The target is an EthD family reductase: MIRVLTLYPSKEGSKFNFDYYINKHMKLVRDRLGDSLLKDEVDQGLGTIEPGTPAPFQVVCHMWFNSMDEMRESMGTHGPELVADIPNYTDIVPVSQVSEISVS

The starting binder is a nanobody, numbered sequentially along its chain: EVQLVESGGGLVQPGGSLRLSCAASGFTFDWYQGIGWVRRAPGKGEELVAYIFPTFDMTWYADSVKGRFTISADISKNTAYLQMNSLRVEDTAVYYCARLRIFGKDELGLDYWGQGTLVTVSS

Structure prediction before any mutation:
């Protein structure tokens, strides 16, 4: 099982429209990826384990796929439209990581 | 810092082939960043000839080169390639690679450019 993280760095002066992200962008993501997307979760950063320290990422999206091949095929088909929606909610360039889930 | 270094240009006869390379540093290929090839012929403006977003396996070709040119990438080498086949005299130009970003619906942008490599097609 594969997890894809999309990480939005905390950045002074950046914009992130969370209402659009949750209600429009993530709806678009689910609509386009369909059955290939097993689950999605969105986190808002609260901080680090050090008290008073700002979170390095203000928003983190988690997406689950059955396999690397399914993720690549689905994102290859729909990804350009999903990426093109990013400026509608943020001026942040996200960072992505693809991981294999070893323990759950 | 973002850097792009082109190589592979040269002199070739009509009908010949060349392969251009674009070695990138200071960023990685991901969903948000790709590579475009732009050419500038003497006395003419710029023409975007092809682009690739490797992580989406998304490619595009200008009508002037479609079927003759193939763009590809090796993500592990952070390098894009332009295979140019069936070359014509009108393909003579300086070829630049540039980092490509999606700036919105139907909007693409090129923000970092290489120095260019000369391709001359002549008999």
């Amino acid at each position: 099982m594969i997890r894809v993280l999309t990480l939005y760095p905390s950045k002074e002066g950046s914009k992130f429209n969370f209402d659009y992200y949750i209600n429009k962008h993530m709806k678009l993501v689910r609509d386009r990826l369909g059955d290939s997307l097993l689950k999605d979760e969105v986190d808002q950063g609260l901080g680090t384990i050090e008290p008073g320290t700002p979170a390095p990422f203000q928003v983190v999206c988690h997406m689950w796929f059955n396999s690397m091949d399914e993720m690549r095929e689905s994102m290859g088909t729909h990804g350009p439209e999903l990426v093109a929606d990013i400026p509608n909610y943020t001026d942040i360039v996200p960072v992505s990581q693809v991981s294999e889930i070893s323990v759950s | 810092e973002v850097q792009l270094v082109e190589s592979g240009g040269g002199l070739v006869q009509p009908g010949g082939s060349l392969r251009l390379s674009c070695a990138a540093s200071g960023f990685t290929f991901d969903w948000y960043q790709g590579i475009g090839w732009v050419r500038r012929a003497p006395g003419k403006g710029e023409e975007l000839v092809a682009y690739i977003f490797p992580t989406f396996d998304m490619t595009w070709y200008a009508d002037s080169v479609k079927g003759r040119f193939t763009i590809s990438a090796d993500i592990s080498k952070n390098t894009a390639y332009l295979q140019m086949n069936s070359l014509r005299v009108e393909d003579t130009a300086v070829y630049y690679c540039a980092r490509l970003r999606i700036f919105g619906k139907d909007e693409l942008g090129l923000d970092y450019w290489g120095q260019g490599t000369l391709v001359t097609v002549s008999s």

Every structure here is a computer model, and every effect on binding is predicted from those models rather than measured.

What happens with tyrosine in place of Gln33, in the binder's CDR1?

Result: A large predicted gain, and this candidate becomes the running best. The starting design has no reliably modelled position on the target, whereas now Tyr33 rests against target Val93. An aromatic ring probably covers that nonpolar side chain better than a flexible, polar glutamine can.

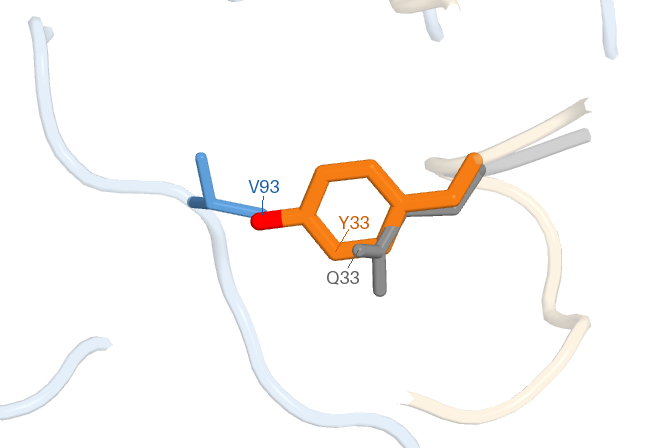
Tyrosine (orange) in place of Gln33 (gray), with target Val93 (blue). The close-ups each come from a single predicted structure, whose polar contacts are dashed; only those that persist from model to model count as bonds in the text.

Next, in CDR2, how does isoleucine in place of Phe56 fare?

Result: It comes out far behind in the prediction. Phe56 lies across the target's helical residues Met75, Gly79, Pro80 and Val83; with isoleucine, the binder cannot be placed confidently. Glycine leaves a shallow surface, which may suit a flat ring better than a branched chain.

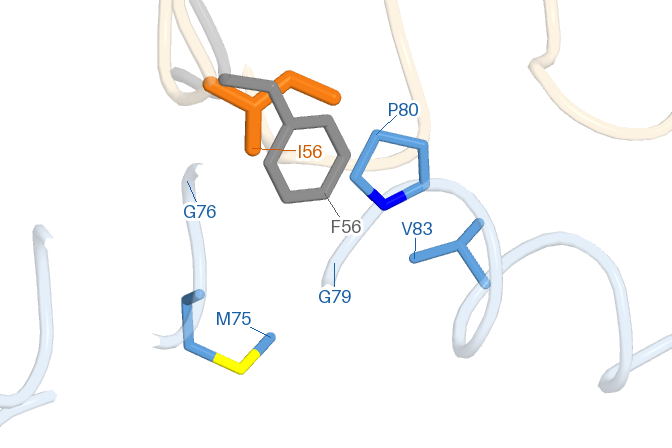
Isoleucine in place of Phe56, laid onto the earlier pose beside target Met75, Gly79, Pro80 and Val83.

What about valine in place of Phe103, in CDR3?

Result: The calculation favors it, and the edit joins Tyr33 in the running best. Both side chains only graze target Ala84 and Pro87, so the contacts do not explain the gain.

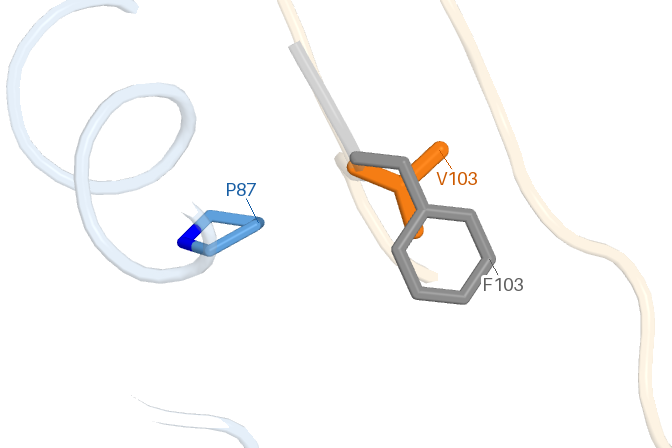
Valine in place of Phe103, with target Pro87.

What should we expect from tryptophan in place of Arg101, in the same loop?

Result: A large predicted loss. Either residue meets target Val93, but with tryptophan the binder's neighbouring Ile102 loses its contact with target Pro80. The rigid ring may disturb how the loop sits.

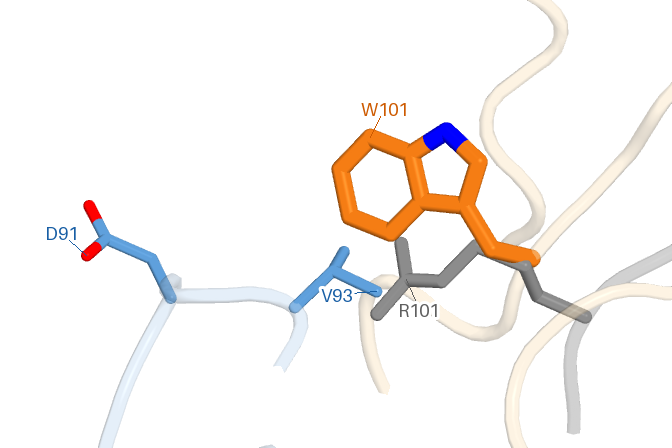
Tryptophan in place of Arg101, with target Asp91 and Val93.

Back in CDR1, what does alanine in place of Tyr32 do?

Result: It is expected to hurt greatly. Tyr32 nestles among target Val83, Ile86, Val93 and Pro94 and hydrogen-bonds to target Ser96, spanning helix and strand. Alanine offers neither that reach nor a hydroxyl, which probably explains why no dependable pose emerges.

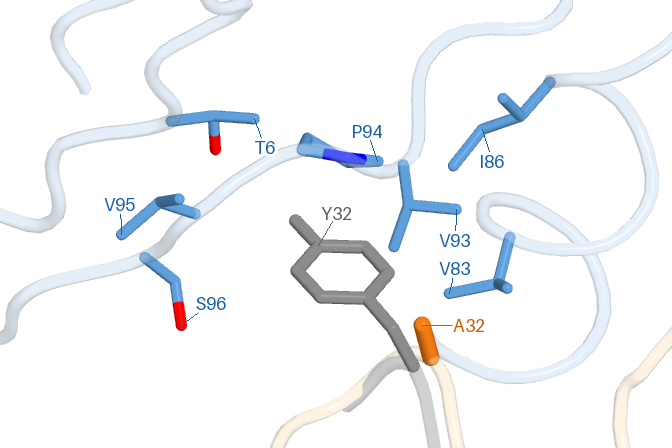
Alanine in place of Tyr32, with target Val83, Ile86, Val93, Pro94 and Ser96.

Which way does threonine in place of Ile102 move the prediction?

Result: The candidate falls far behind. In CDR3, Ile102 presses against Pro80, Val83 and Ala84, a nonpolar face of a target helix. Threonine leaves the binder's placement uncertain, perhaps because it is shorter and brings a hydroxyl to that greasy surface.

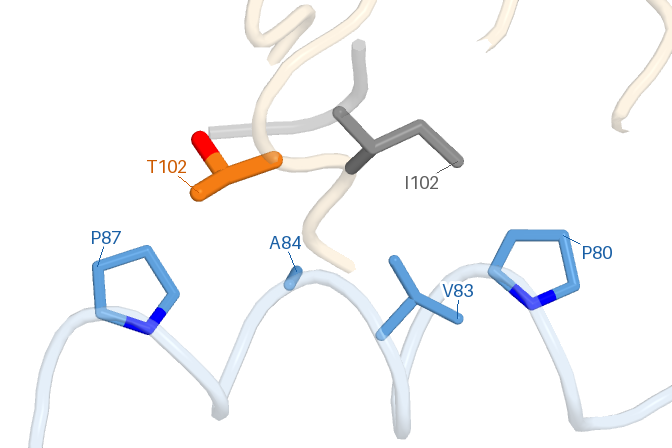
Threonine in place of Ile102, with target Pro80, Val83 and Ala84.

How does one aromatic compare with another, with tyrosine in place of Trp31 in CDR1?

Result: The calculation strongly disfavors it. Trp31 touches target Val4, Met63, Met75 and Ser96. Tyrosine keeps only Met75 and Ser96, and the binder's Tyr32 loses its hydrogen bond to target Ser96. The new hydroxyl may sit poorly in these largely nonpolar surroundings and unsettle the loop.

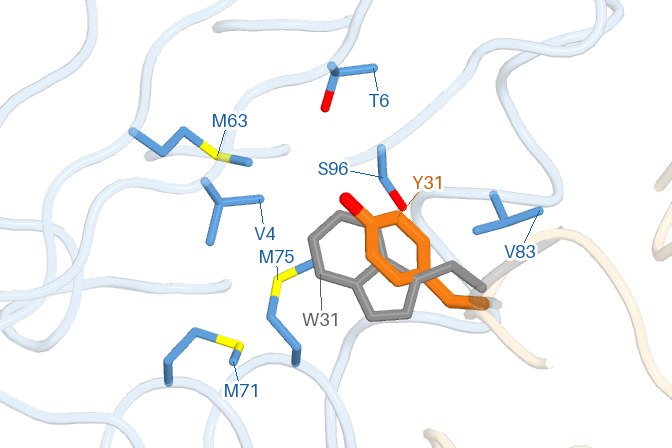
Tyrosine in place of Trp31, with target Val4, Met63, Met75 and Ser96.

What difference does a single carbon make, with valine in place of Ile102?

Result: The predicted loss is large. Where isoleucine sits firmly on target Pro80, Val83 and Ala84, valine merely brushes Val83, Ala84 and Pro87. CDR1 changes too: Trp31 loses target Met63, and Tyr32 loses target Val93 and its hydrogen bond to Ser96. Since nonpolar valine and polar threonine both fall behind, insufficient reach is the likelier shared cause.

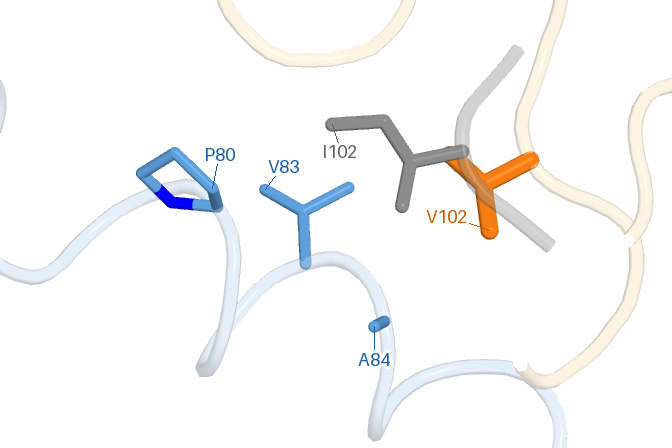
Valine in place of Ile102, with target Pro80, Val83 and Ala84.

What follows from histidine in place of Phe56?

Result: This edit is expected to hurt badly. The modelled complex becomes unreliable, with nothing definite to match phenylalanine's contacts along the target from Met75 to Val83. Histidine is flat, but smaller and more polar, so a ring alone seems insufficient.

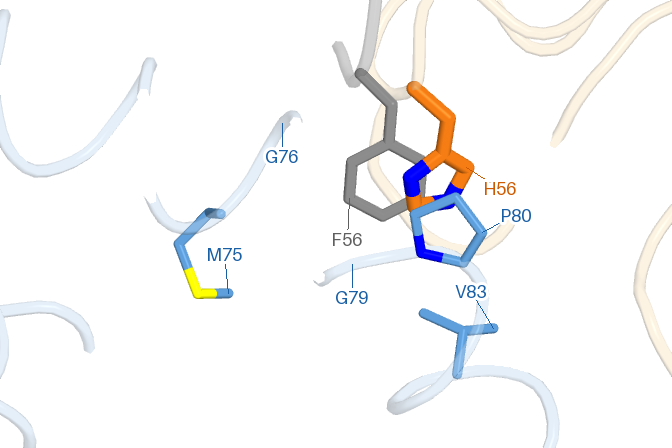
Histidine in place of Phe56, with target Met75, Gly79, Pro80 and Val83.

And tryptophan in place of Tyr33?

Result: The prediction is essentially unchanged, and the running best keeps tyrosine. Both rings lean on target Val93, suggesting that tyrosine already supplies the surface this contact can use.

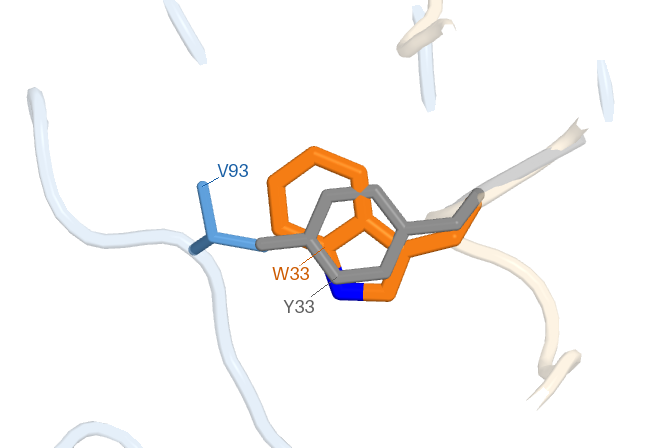
Tryptophan in place of Tyr33, with target Val93.

Where does phenylalanine in place of Trp31 land?

Result: It comes out ahead in the prediction and is carried forward with Tyr33 and Val103. Phe31 keeps target Met75 and Ser96 while giving up Val4 and Met63. Meanwhile, the binder's Asp30 settles against target Ser96, hydrogen-bonding to its backbone and side chain, which may account for the gain. Tyrosine at position 31 touches the same target residues as phenylalanine, so its hydroxyl, more than its size, appears to be the liability.

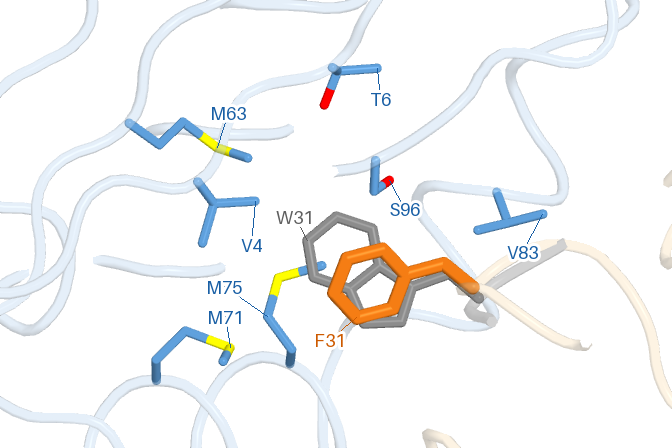
Phenylalanine in place of Trp31, with target Val4, Met63, Met75 and Ser96.

How does this running best respond to glutamine in place of Phe56?

Result: With a large predicted loss. The binder shifts, and Gln56 only skims target Met71, Val83, Ser96 and Val98 instead of covering phenylalanine's helical patch. Binder Phe31 picks up target Val83, Ile86 and Pro94, but Asp30 loses its whole hold on target Ser96. A polar amide apparently cannot anchor CDR2 as the nonpolar ring does.

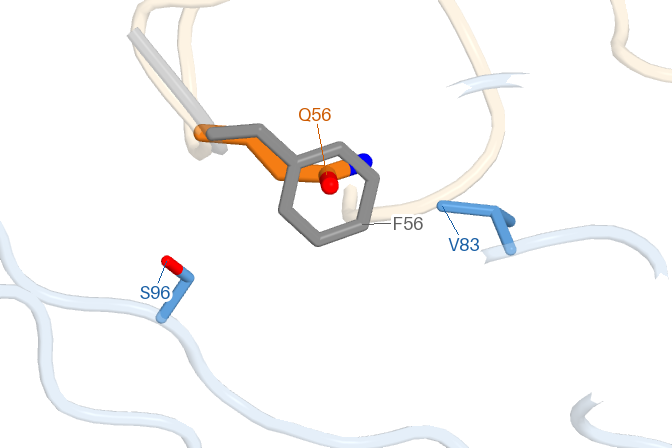
Glutamine in place of Phe56, with the old binder laid onto the new pose beside target Val83 and Ser96.

What is the effect of proline in place of Ile102?

Result: It is heavily disfavored by the calculation. Isoleucine's fit against target Pro80, Val83 and Ala84 gives way to an uncertain pose. Proline reaches less far and restricts the backbone, and either property could be responsible.

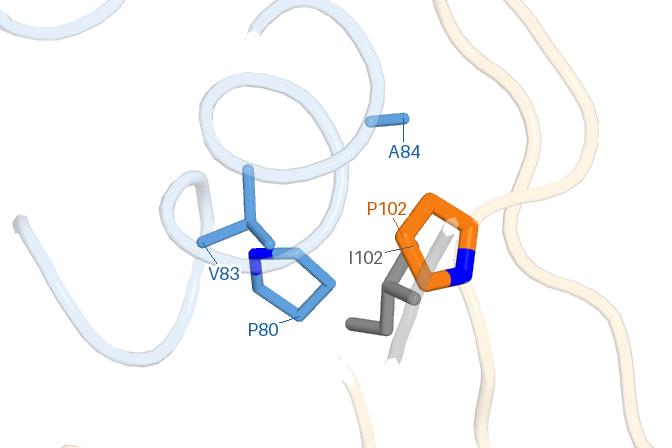
Proline in place of Ile102, with target Pro80, Val83 and Ala84.

How does a candidate with leucine in place of Tyr32 compare?

Result: It trails far behind in the prediction. In the running best, Tyr32 touches target Val95 as well as Val83, Ile86, Val93 and Pro94, and still hydrogen-bonds to Ser96. Leucine yields no trustworthy arrangement, suggesting that hydrophobic bulk cannot stand in for the ring and its hydroxyl.

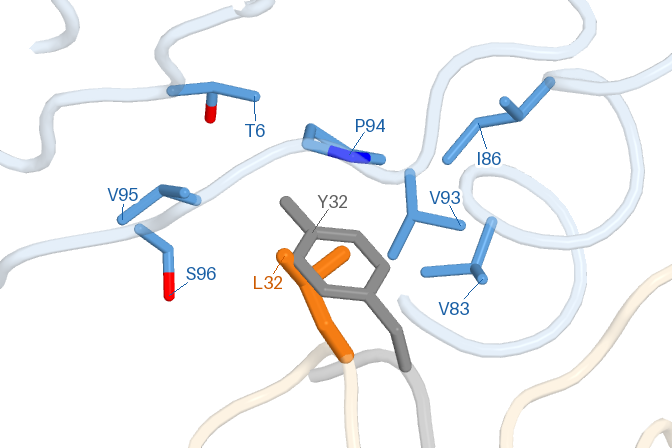
Leucine in place of Tyr32, with target Val83, Ile86 and Val93 through Ser96.

What comes of serine in place of Arg101?

Result: The edit is expected to hurt considerably. Arginine lies against target Val93, while serine makes no lasting contact. Binder Asp30 also loses its packing and side-chain hydrogen bond with target Ser96, and Tyr32 loses target Val95. Taken with the tryptophan candidate, this suggests that position 101 needs both length and flexibility.

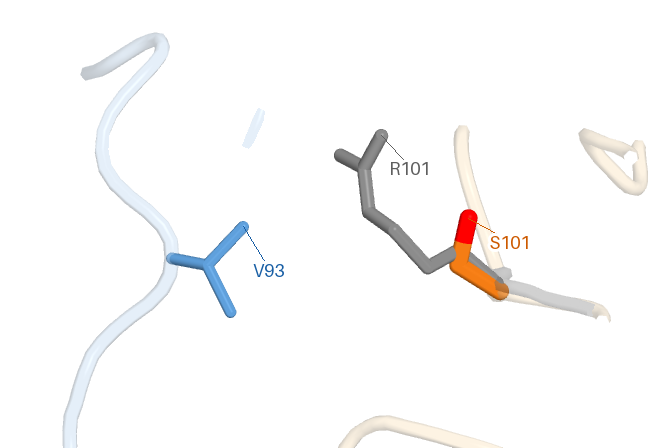
Serine in place of Arg101, with target Val93.

What does the calculation make of valine in place of Tyr32?

Result: A large predicted loss. Tyrosine's bridge from target helix to strand is replaced by a complex too uncertain to interpret. Alanine, leucine and valine all remove ring and hydroxyl together, so we cannot say which matters more.

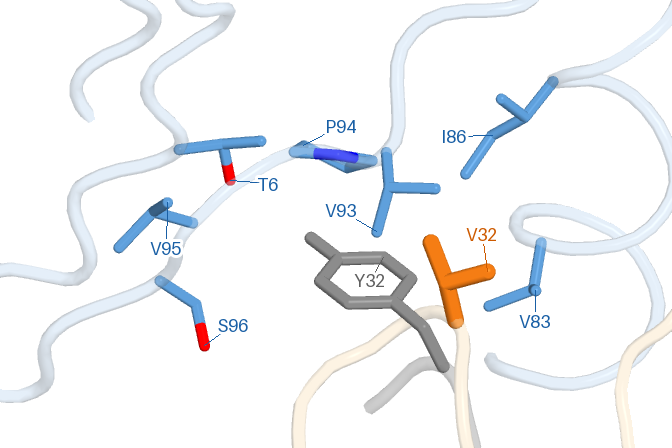
Valine in place of Tyr32, with target Val83, Ile86 and Val93 through Ser96.

What happens with threonine in place of Asp30, in CDR1?

Result: The calculation puts it far behind. Asp30 hydrogen-bonds to the backbone and side chain of target Ser96, whereas threonine finds no consistent partner. Binder Tyr32 also loses target Val95 and its own bond to Ser96. Aspartate's carboxylate can accept hydrogen bonds through both oxygens, an arrangement that threonine's lone hydroxyl probably cannot reproduce.

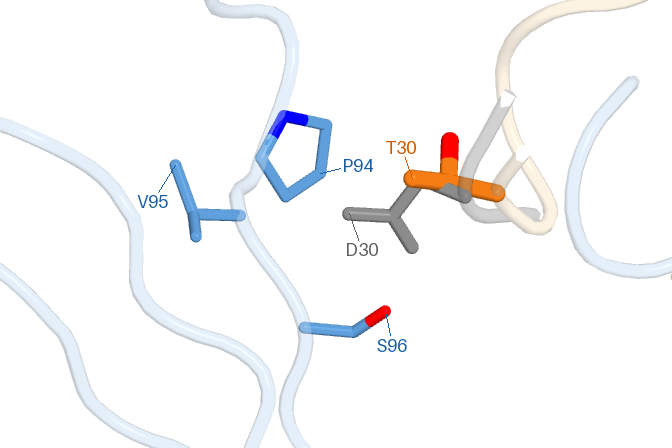
Threonine in place of Asp30, with target Pro94, Val95 and Ser96.

The best design overall has phenylalanine in place of Trp31, tyrosine in place of Gln33 and valine in place of Phe103. It comes out far ahead of the start in the prediction, with a confidently modelled interface.

Its sequence is: EVQLVESGGGLVQPGGSLRLSCAASGFTFDFYYGIGWVRRAPGKGEELVAYIFPTFDMTWYADSVKGRFTISADISKNTAYLQMNSLRVEDTAVYYCARLRIVGKDELGLDYWGQGTLVTVSS

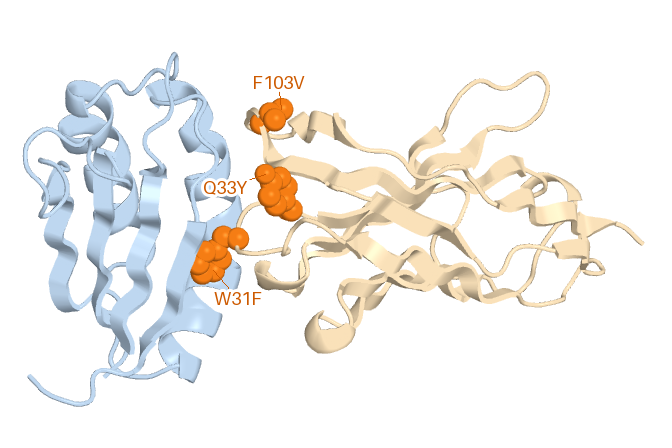
The whole final complex, with the target pale blue, the binder pale orange, and Phe31, Tyr33 and Val103 as orange spheres.

So what does this target want from a binder? The predictions favor nonpolar cover for its helical surface from Met75 to Ile86 and its loop at Val93 and Pro94, together with hydrogen bonds to Ser96 on the adjoining strand.

In the binder's CDR1, they favor aspartate at 30 for those hydrogen bonds, phenylalanine at 31 against target Met75, tyrosine at 32 to join helix and strand, and either tyrosine or tryptophan at 33 over target Val93. In CDR2, they favor a flat, nonpolar phenylalanine at 56; nearby Met58 touches target Pro80, though no candidate tests it. In CDR3, they favor a long, flexible arginine at 101 against target Val93 and isoleucine at 102 against the helix. Valine is preferred to phenylalanine at 103, for reasons the contacts leave open.

The predictions argue against threonine at 30, tyrosine at 31, aliphatic residues at 32, glutamine at 33, branched or polar residues at 56, serine or tryptophan at 101, and shorter side chains at 102. Even an edit that looks conservative, one hydroxyl added or one carbon removed, can bring a large predicted loss and undo contacts elsewhere in the interface.